Interviewer: The target is a DUF2237 domain-containing protein: MENSRNVLGNELEICCGSPVTGWYRNGKCETNLSDRGAHVICAEMTAEFLEFTKAQGNDLSTPAPMFDFPGLQPGDRWCLCASRWKEALDAGVAPPVVLPATEESALNYVSLEELKQNALDV

The starting minibinder has 93 residues: KLKYEKMSNEEMVKVAKKYFIKMLKLFIEDAGKMSSKMYKIMKRAVKYVGKLIKELKKTGDSKKAKKIFKEILRILKQAFNIFGENELVKELN

The two are predicted to dock like this:
Amino acid sequence: MENSRNVLGNELEICCGSPVTGWYRNGKCETNLSDRGAHVICAEMTAEFLEFTKAQGNDLSTPAPMFDFPGLQPGDRWCLCASRWKEALDAGVAPPVVLPATEESALNYVSLEELKQNALDV
Amino acid sequence: KLKYEKMSNEEMVKVAKKYFIKMLKLFIEDAGKMSSKMYKIMKRAVKYVGKLIKELKKTGDSKKAKKIFKEILRILKQAFNIFGENELVKELN
Repeated sequence: MENSRNVLGNELEICCGSPVTGWYRNGKCETNLSDRGAHVICAEMTAEFLEFTKAQGNDLSTPAPMFDFPGLQPGDRWCLCASRWKEALDAGVAPPVVLPATEESALNYVSLEELKQNALDV
Repeated sequence: KLKYEKMSNEEMVKVAKKYFIKMLKLFIEDAGKMSSKMYKIMKRAVKYVGKLIKELKKTGDSKKAKKIFKEILRILKQAFNIFGENELVKELN
């Protein structure tokens, strides 16, 4: 109920409402203690990242209607698991991030400098 | 890693049950903390995997059993990715 904060210290903004994203499926990268994946990094998909993360077992490209998941295309925004974004960063293929829509706990996994170096608009 | 192409039907059932129990534990632990939308999605997935395991147990045909088993693994991986259980996903690759 309290407003979530982004990595810039401001109120967390919507990442994407279509396709609807987030652990709560409310368009925001909000989290709680049961969100084991820490779906807190709002990123804009690239073809390179989608191929890479699929190869790691995280298929975000293929529709999964059972999960109400239409599949992502380059240009779509999505609340990524922080560990999956860090995995991509370590491999040199991190997708760009949307800082105002990235929840503050992302800083438990990566530095603000790493996020800023990969940000869409600063 | 799983080498399911060489598994007997009995081994496929054993593996499917093992990971289904892990999925059930995650669902039960988080059930009261999920959004209504996420709860409905996960409940649907749990029911469907249970159904597929019953079909796998009844199937004597090796080819059909492998198809059912692959579908079970696909759904389990999707659920574990949503739960952020990356190590469980790797085990199923």

Where do they meet?

Designer: Mostly along target loops, which present W23 and Y24, a polar stretch from N32 to R36, and hydrophobic M66 and F67 beside acidic D68. The site extends to target G57, S83 and R84. All structures and binding effects here are predictions, and experiments could show otherwise.

Interviewer: What happens with F83Y in the binder?

Designer: F83, in helix 3, rests against target W23. Tyrosine is expected to leave affinity about the same, so the parent sequence stays. Y83 only grazes target R36 and G37, while binder E85 gains a salt bridge to R36, perhaps offsetting the lost packing.

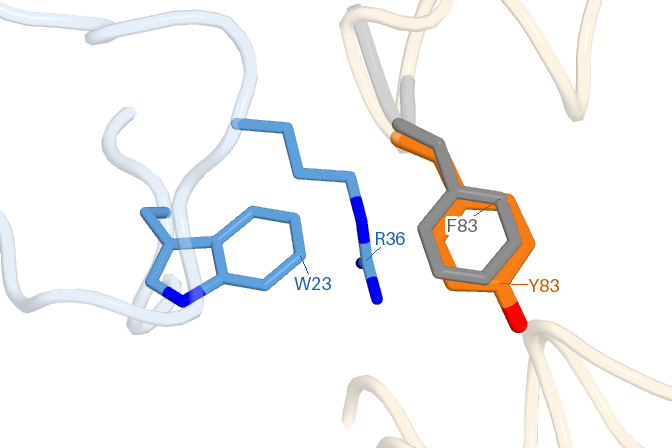
F83Y near target W23 and R36, with the old side chain gray, the new one orange and target residues blue. Throughout, dashed lines are the polar contacts of just the one model drawn; only those that persist from model to model count as bonds in the text.

Interviewer: And K33Y?

Designer: K33, in helix 1, lies against target S34. This mutation is expected to reduce affinity sharply and is dropped. No reliable bound arrangement emerges; possibly an aromatic ring fits poorly beside this polar loop.

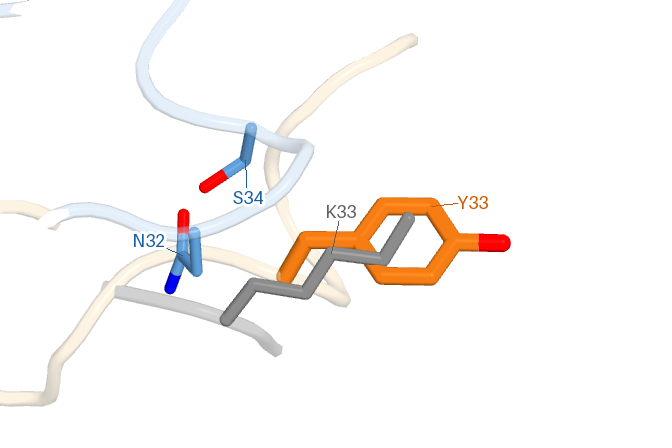
K33Y beside target N32 and S34.

Interviewer: What about N93Q?

Designer: N93, the binder's last residue, brushes target Q56 and G57. Glutamine is expected to enhance affinity, and this mutant becomes the parent sequence. Q93 settles against G57, probably because its extra methylene provides the reach.

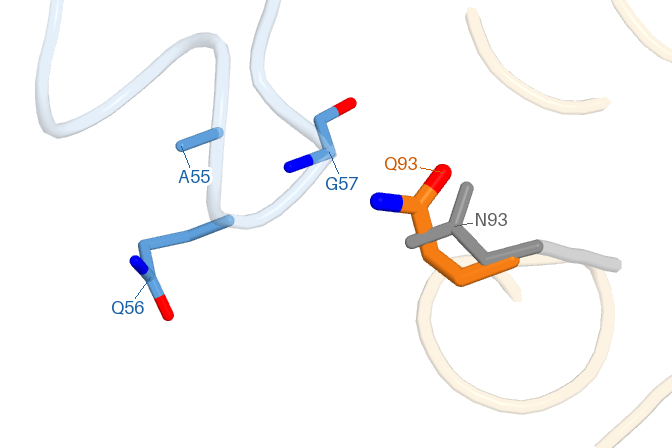
N93Q with target A55, Q56 and G57.

Interviewer: How does L26F+D30G fare?

Designer: Both sit in helix 1, where L26 touches target R36 and D30 forms a salt bridge with it. Reduced affinity is expected, so neither is kept. F26 still meets R36, but G30 loses the bridge and only skims target S34, while contacts shift elsewhere. The missing charge or glycine's flexibility could be responsible, though phenylalanine may contribute.

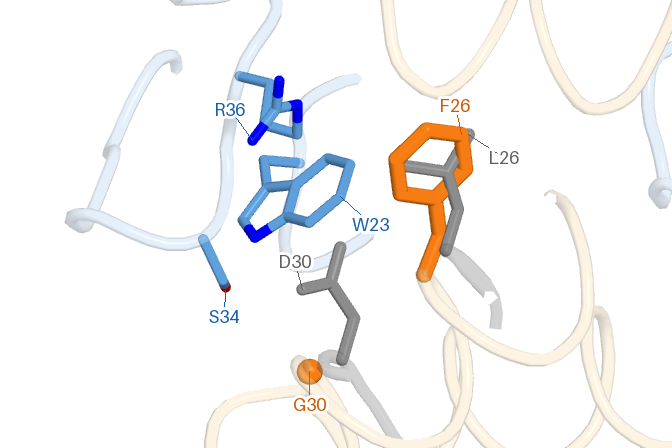
L26F+D30G with target W23, S34 and R36.

Interviewer: What does R44W+E85D do?

Designer: R44, in helix 2, lies against target M66, hydrogen-bonds to its backbone and pairs with target D68. Binder loop residue E85 grazes target R36. The pair is expected to reduce affinity greatly and is discarded. The mutant cannot be placed with confidence. Tryptophan cannot replace the salt bridge, a plausible cause, but the mutations are not separated.

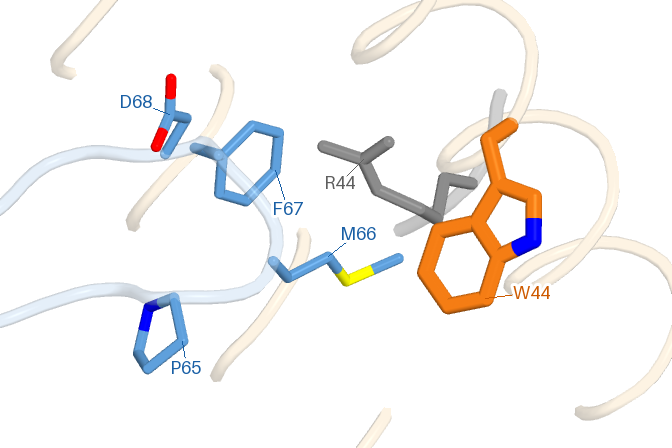
R44W with target P65, M66, F67 and D68.

Interviewer: And N86Q?

Designer: N86, in helix 4, hydrogen-bonds to target S83 and leans on target R84. Expected affinity hardly moves, and the parent sequence stands. Glutamine preserves both interactions, suggesting either amide length fits.

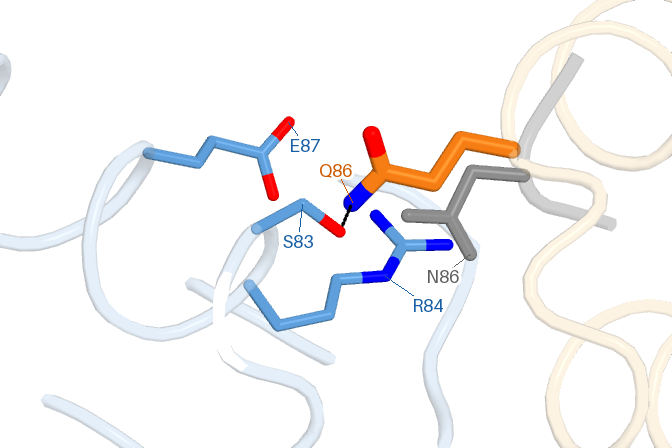
N86Q with target S83, R84 and E87.

Interviewer: What comes of K33L+Q93S?

Designer: K33 contacts target S34, and Q93 contacts target G57. A large reduction in affinity is expected, so both are left behind. Without a dependable bound structure, the cause is unclear. Serine may be too short for G57, or leucine may suit the polar loop poorly.

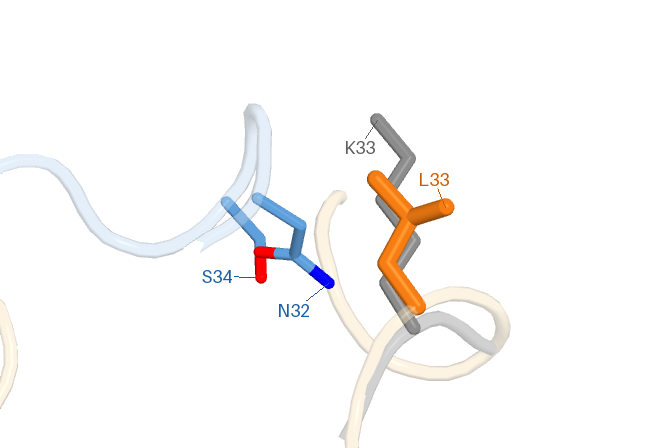
K33L near target N32 and S34.

Interviewer: How about K37Q+Q78N?

Designer: K37, in helix 2, just reaches target R25, while Q78, in helix 3, rests on target F67. Together the mutations are expected to enhance affinity, and both enter the parent sequence. Q37 brushes target Y24, N78 stays on F67, and binder K33 gains a backbone hydrogen bond to target S34, although binder M38 leaves R25. Removing a positive charge near R25 might help, but neither mutation can be credited alone.

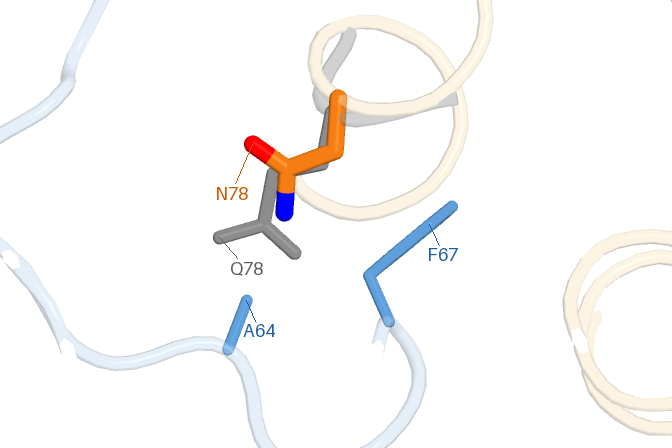
Q78N with target A64 and F67.

Interviewer: What about D30E+Q93R?

Designer: D30 forms its salt bridge with target R36, and Q93 sits against target G57. This mutant is expected to reduce affinity substantially and is not retained. Yet E30 keeps the bridge, and R93 contacts target Q56 and G57 while hydrogen-bonding to the backbone of target A55. The contacts do not explain the loss.

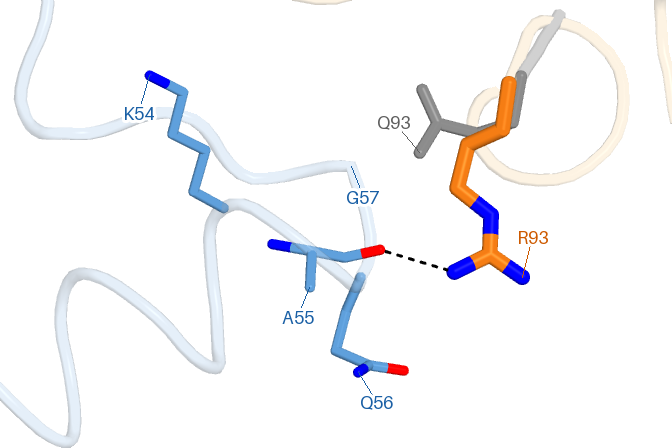
Q93R with target K54, A55, Q56 and G57.

Interviewer: And K33I+Y48R?

Designer: K33 touches target S34 and makes a backbone hydrogen bond with it; Y48, in helix 2, covers target M66. Affinity is expected to fall steeply, so the parent sequence is unchanged. No trustworthy placement emerges. Charged arginine may be a poor partner for methionine, though the isoleucine's share is unknown.

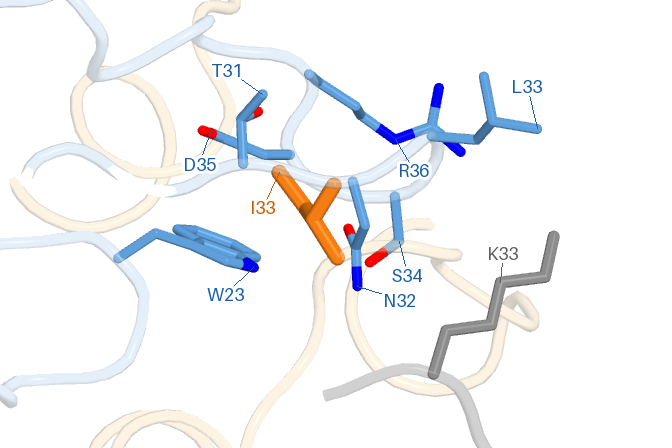
K33I laid onto the parent structure, near target W23 and the stretch from T31 to R36.

Interviewer: What happens with Y48H+E85D?

Designer: Y48 lies on target M66, and E85 lightly touches target R36. These mutations are expected to reduce affinity markedly and are dropped. H48 still meets M66, D85 has no stable target contact, and binder K33 loses its hydrogen bond to target S34. Smaller, more polar histidine may cover methionine less well, or the shorter acid may be at fault.

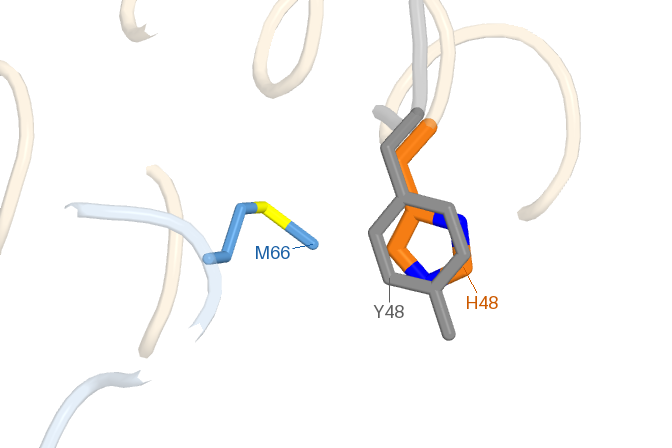
Y48H beside target M66.

Interviewer: How does I41F+F83N turn out?

Designer: I41, in helix 2, sits against target F67 and D68, while F83 now leans on target R36. Much lower affinity is expected, and the mutant is set aside. Its bound position is uncertain. A ring at 41 could crowd the target loop, and asparagine at 83 removes hydrophobic surface; either might matter.

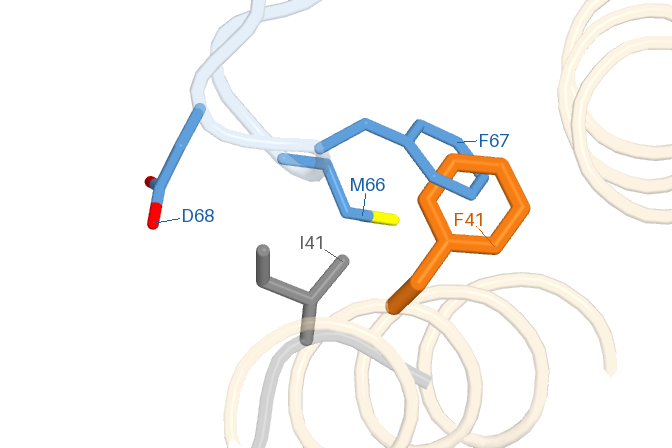
I41F laid onto the parent structure, with target M66, F67 and D68.

Interviewer: And N78F+N86Q?

Designer: N78 touches target F67, and N86 engages target S83 and R84. The pair is expected to leave affinity essentially unchanged and is not adopted. F78 spreads across target A64, F67 and F69, and Q86 keeps the old interactions. Losses elsewhere, including binder L26 against target R36, may cancel the added packing.

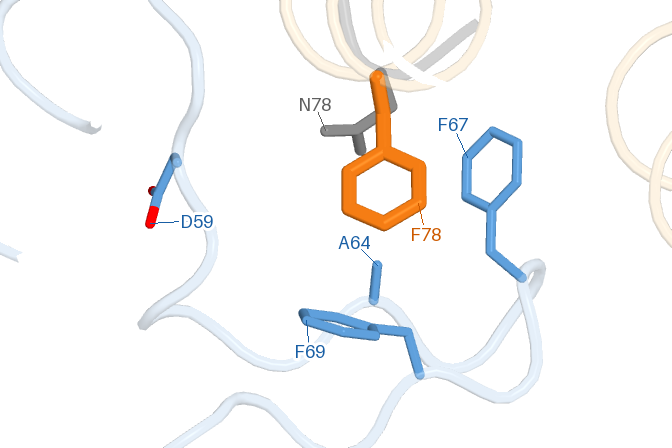
N78F with target D59, A64, F67 and F69.

Interviewer: What about S35P+N86Q?

Designer: S35, in the loop after helix 1, rests on target Y24, while N86 still meets target S83 and R84. This combination is expected to enhance affinity and becomes the parent sequence. P35 contacts both target W23 and Y24, and Q86 keeps its partners. Binder M34 also reaches W23, and binder K33 gains a backbone hydrogen bond to target N32, though K33 and Q93 lose packing. Since N86Q alone looks neutral in an earlier parent sequence, proline is the likelier contributor, perhaps by stiffening the loop against the aromatic rings.

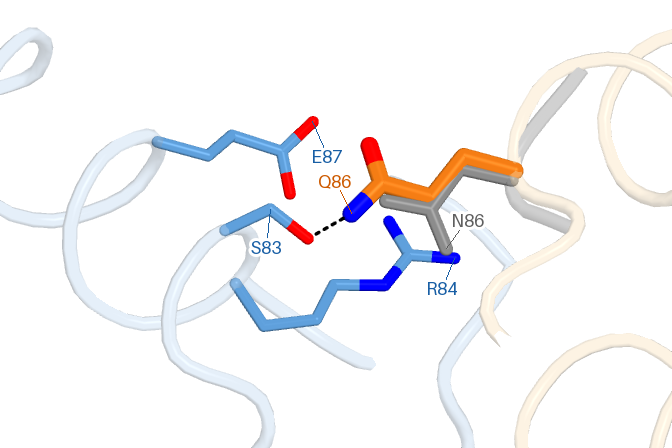
N86Q beside target S83, R84 and E87.

Interviewer: What does K33I+L73V do?

Designer: K33 now makes backbone hydrogen bonds to target N32 and S34; L73, in helix 3, has no lasting target contact. Little change in affinity is expected, so the parent sequence stays. I33 keeps the N32 bond and lies against target L33 and S34, while V73 remains off the interface. Lysine thus seems dispensable in this background, perhaps because backbone bonding does not require it.

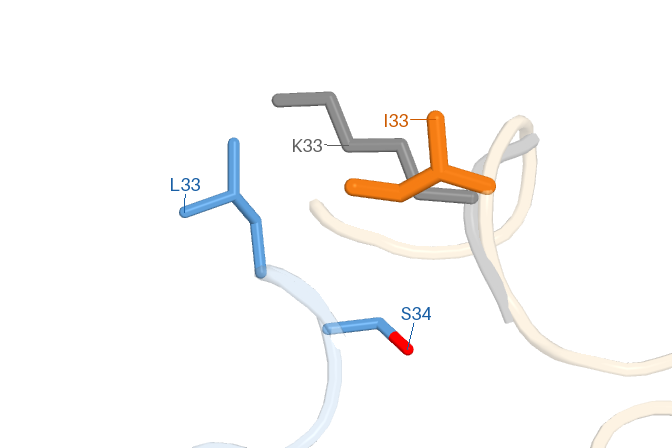
K33I with target L33 and S34.

Interviewer: And A45V?

Designer: A45, in helix 2, nestles against target M66 and F67. Valine is expected to reduce affinity severely and is rejected. It touches the same residues, but binder M34 leaves target W23, and binder N81 loses its hydrogen bond to the backbone of target G57. The branched side chain probably overfills a tight space and shifts the binder.

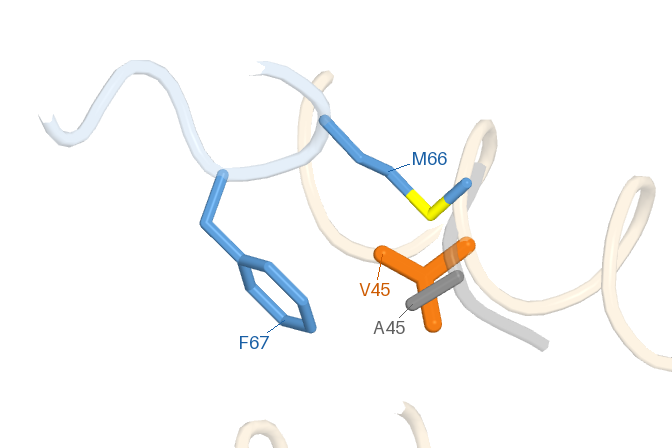
A45V with target M66 and F67.

Interviewer: Which design comes out best overall?

Designer: The one carrying S35P+K37Q+Q78N+N86Q+N93Q, which is expected to enhance affinity greatly over the start and has a confidently predicted interface. Its sequence is: KLKYEKMSNEEMVKVAKKYFIKMLKLFIEDAGKMPSQMYKIMKRAVKYVGKLIKELKKTGDSKKAKKIFKEILRILKNAFNIFGEQELVKELQ

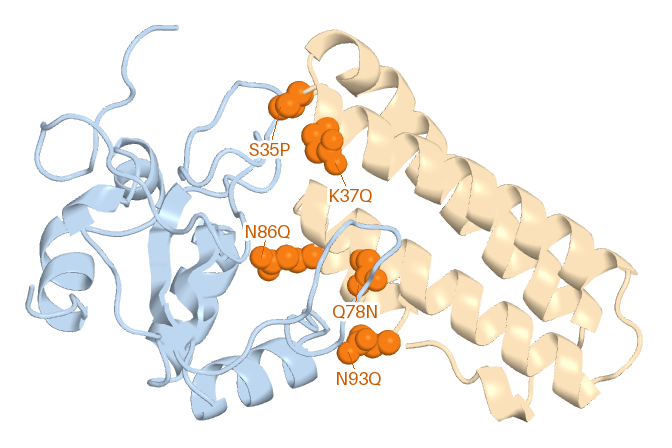
The whole final complex, with the target pale blue, the binder pale orange and side chains that differ from the start as orange spheres.

Interviewer: What does this target want from a binder?

Designer: The predictions favor a close, largely hydrophobic fit around target M66 and F67, supplied by binder I41, A45, Y48, I75, A79 and I82, with position 45 kept small. They favor complementary charges around it: binder R44 against target D68, and binder E29 and D30 against target R36.

Binder M34, P35 and M38 provide nonpolar surface for target W23, with proline also meeting Y24. Neutral amides suit binder positions 37, 78, 81, 86 and 93, with Q37 hydrogen-bonding to target D68, N81 to target G57 and R84, and Q86 to target S83.

The clearest things to avoid in the binder are valine at 45 and tyrosine at 33. Replacing D30, I41, R44 or Y48, or shortening E85, also looks risky, though that evidence comes only from paired mutations. Added contacts alone do not guarantee higher predicted affinity.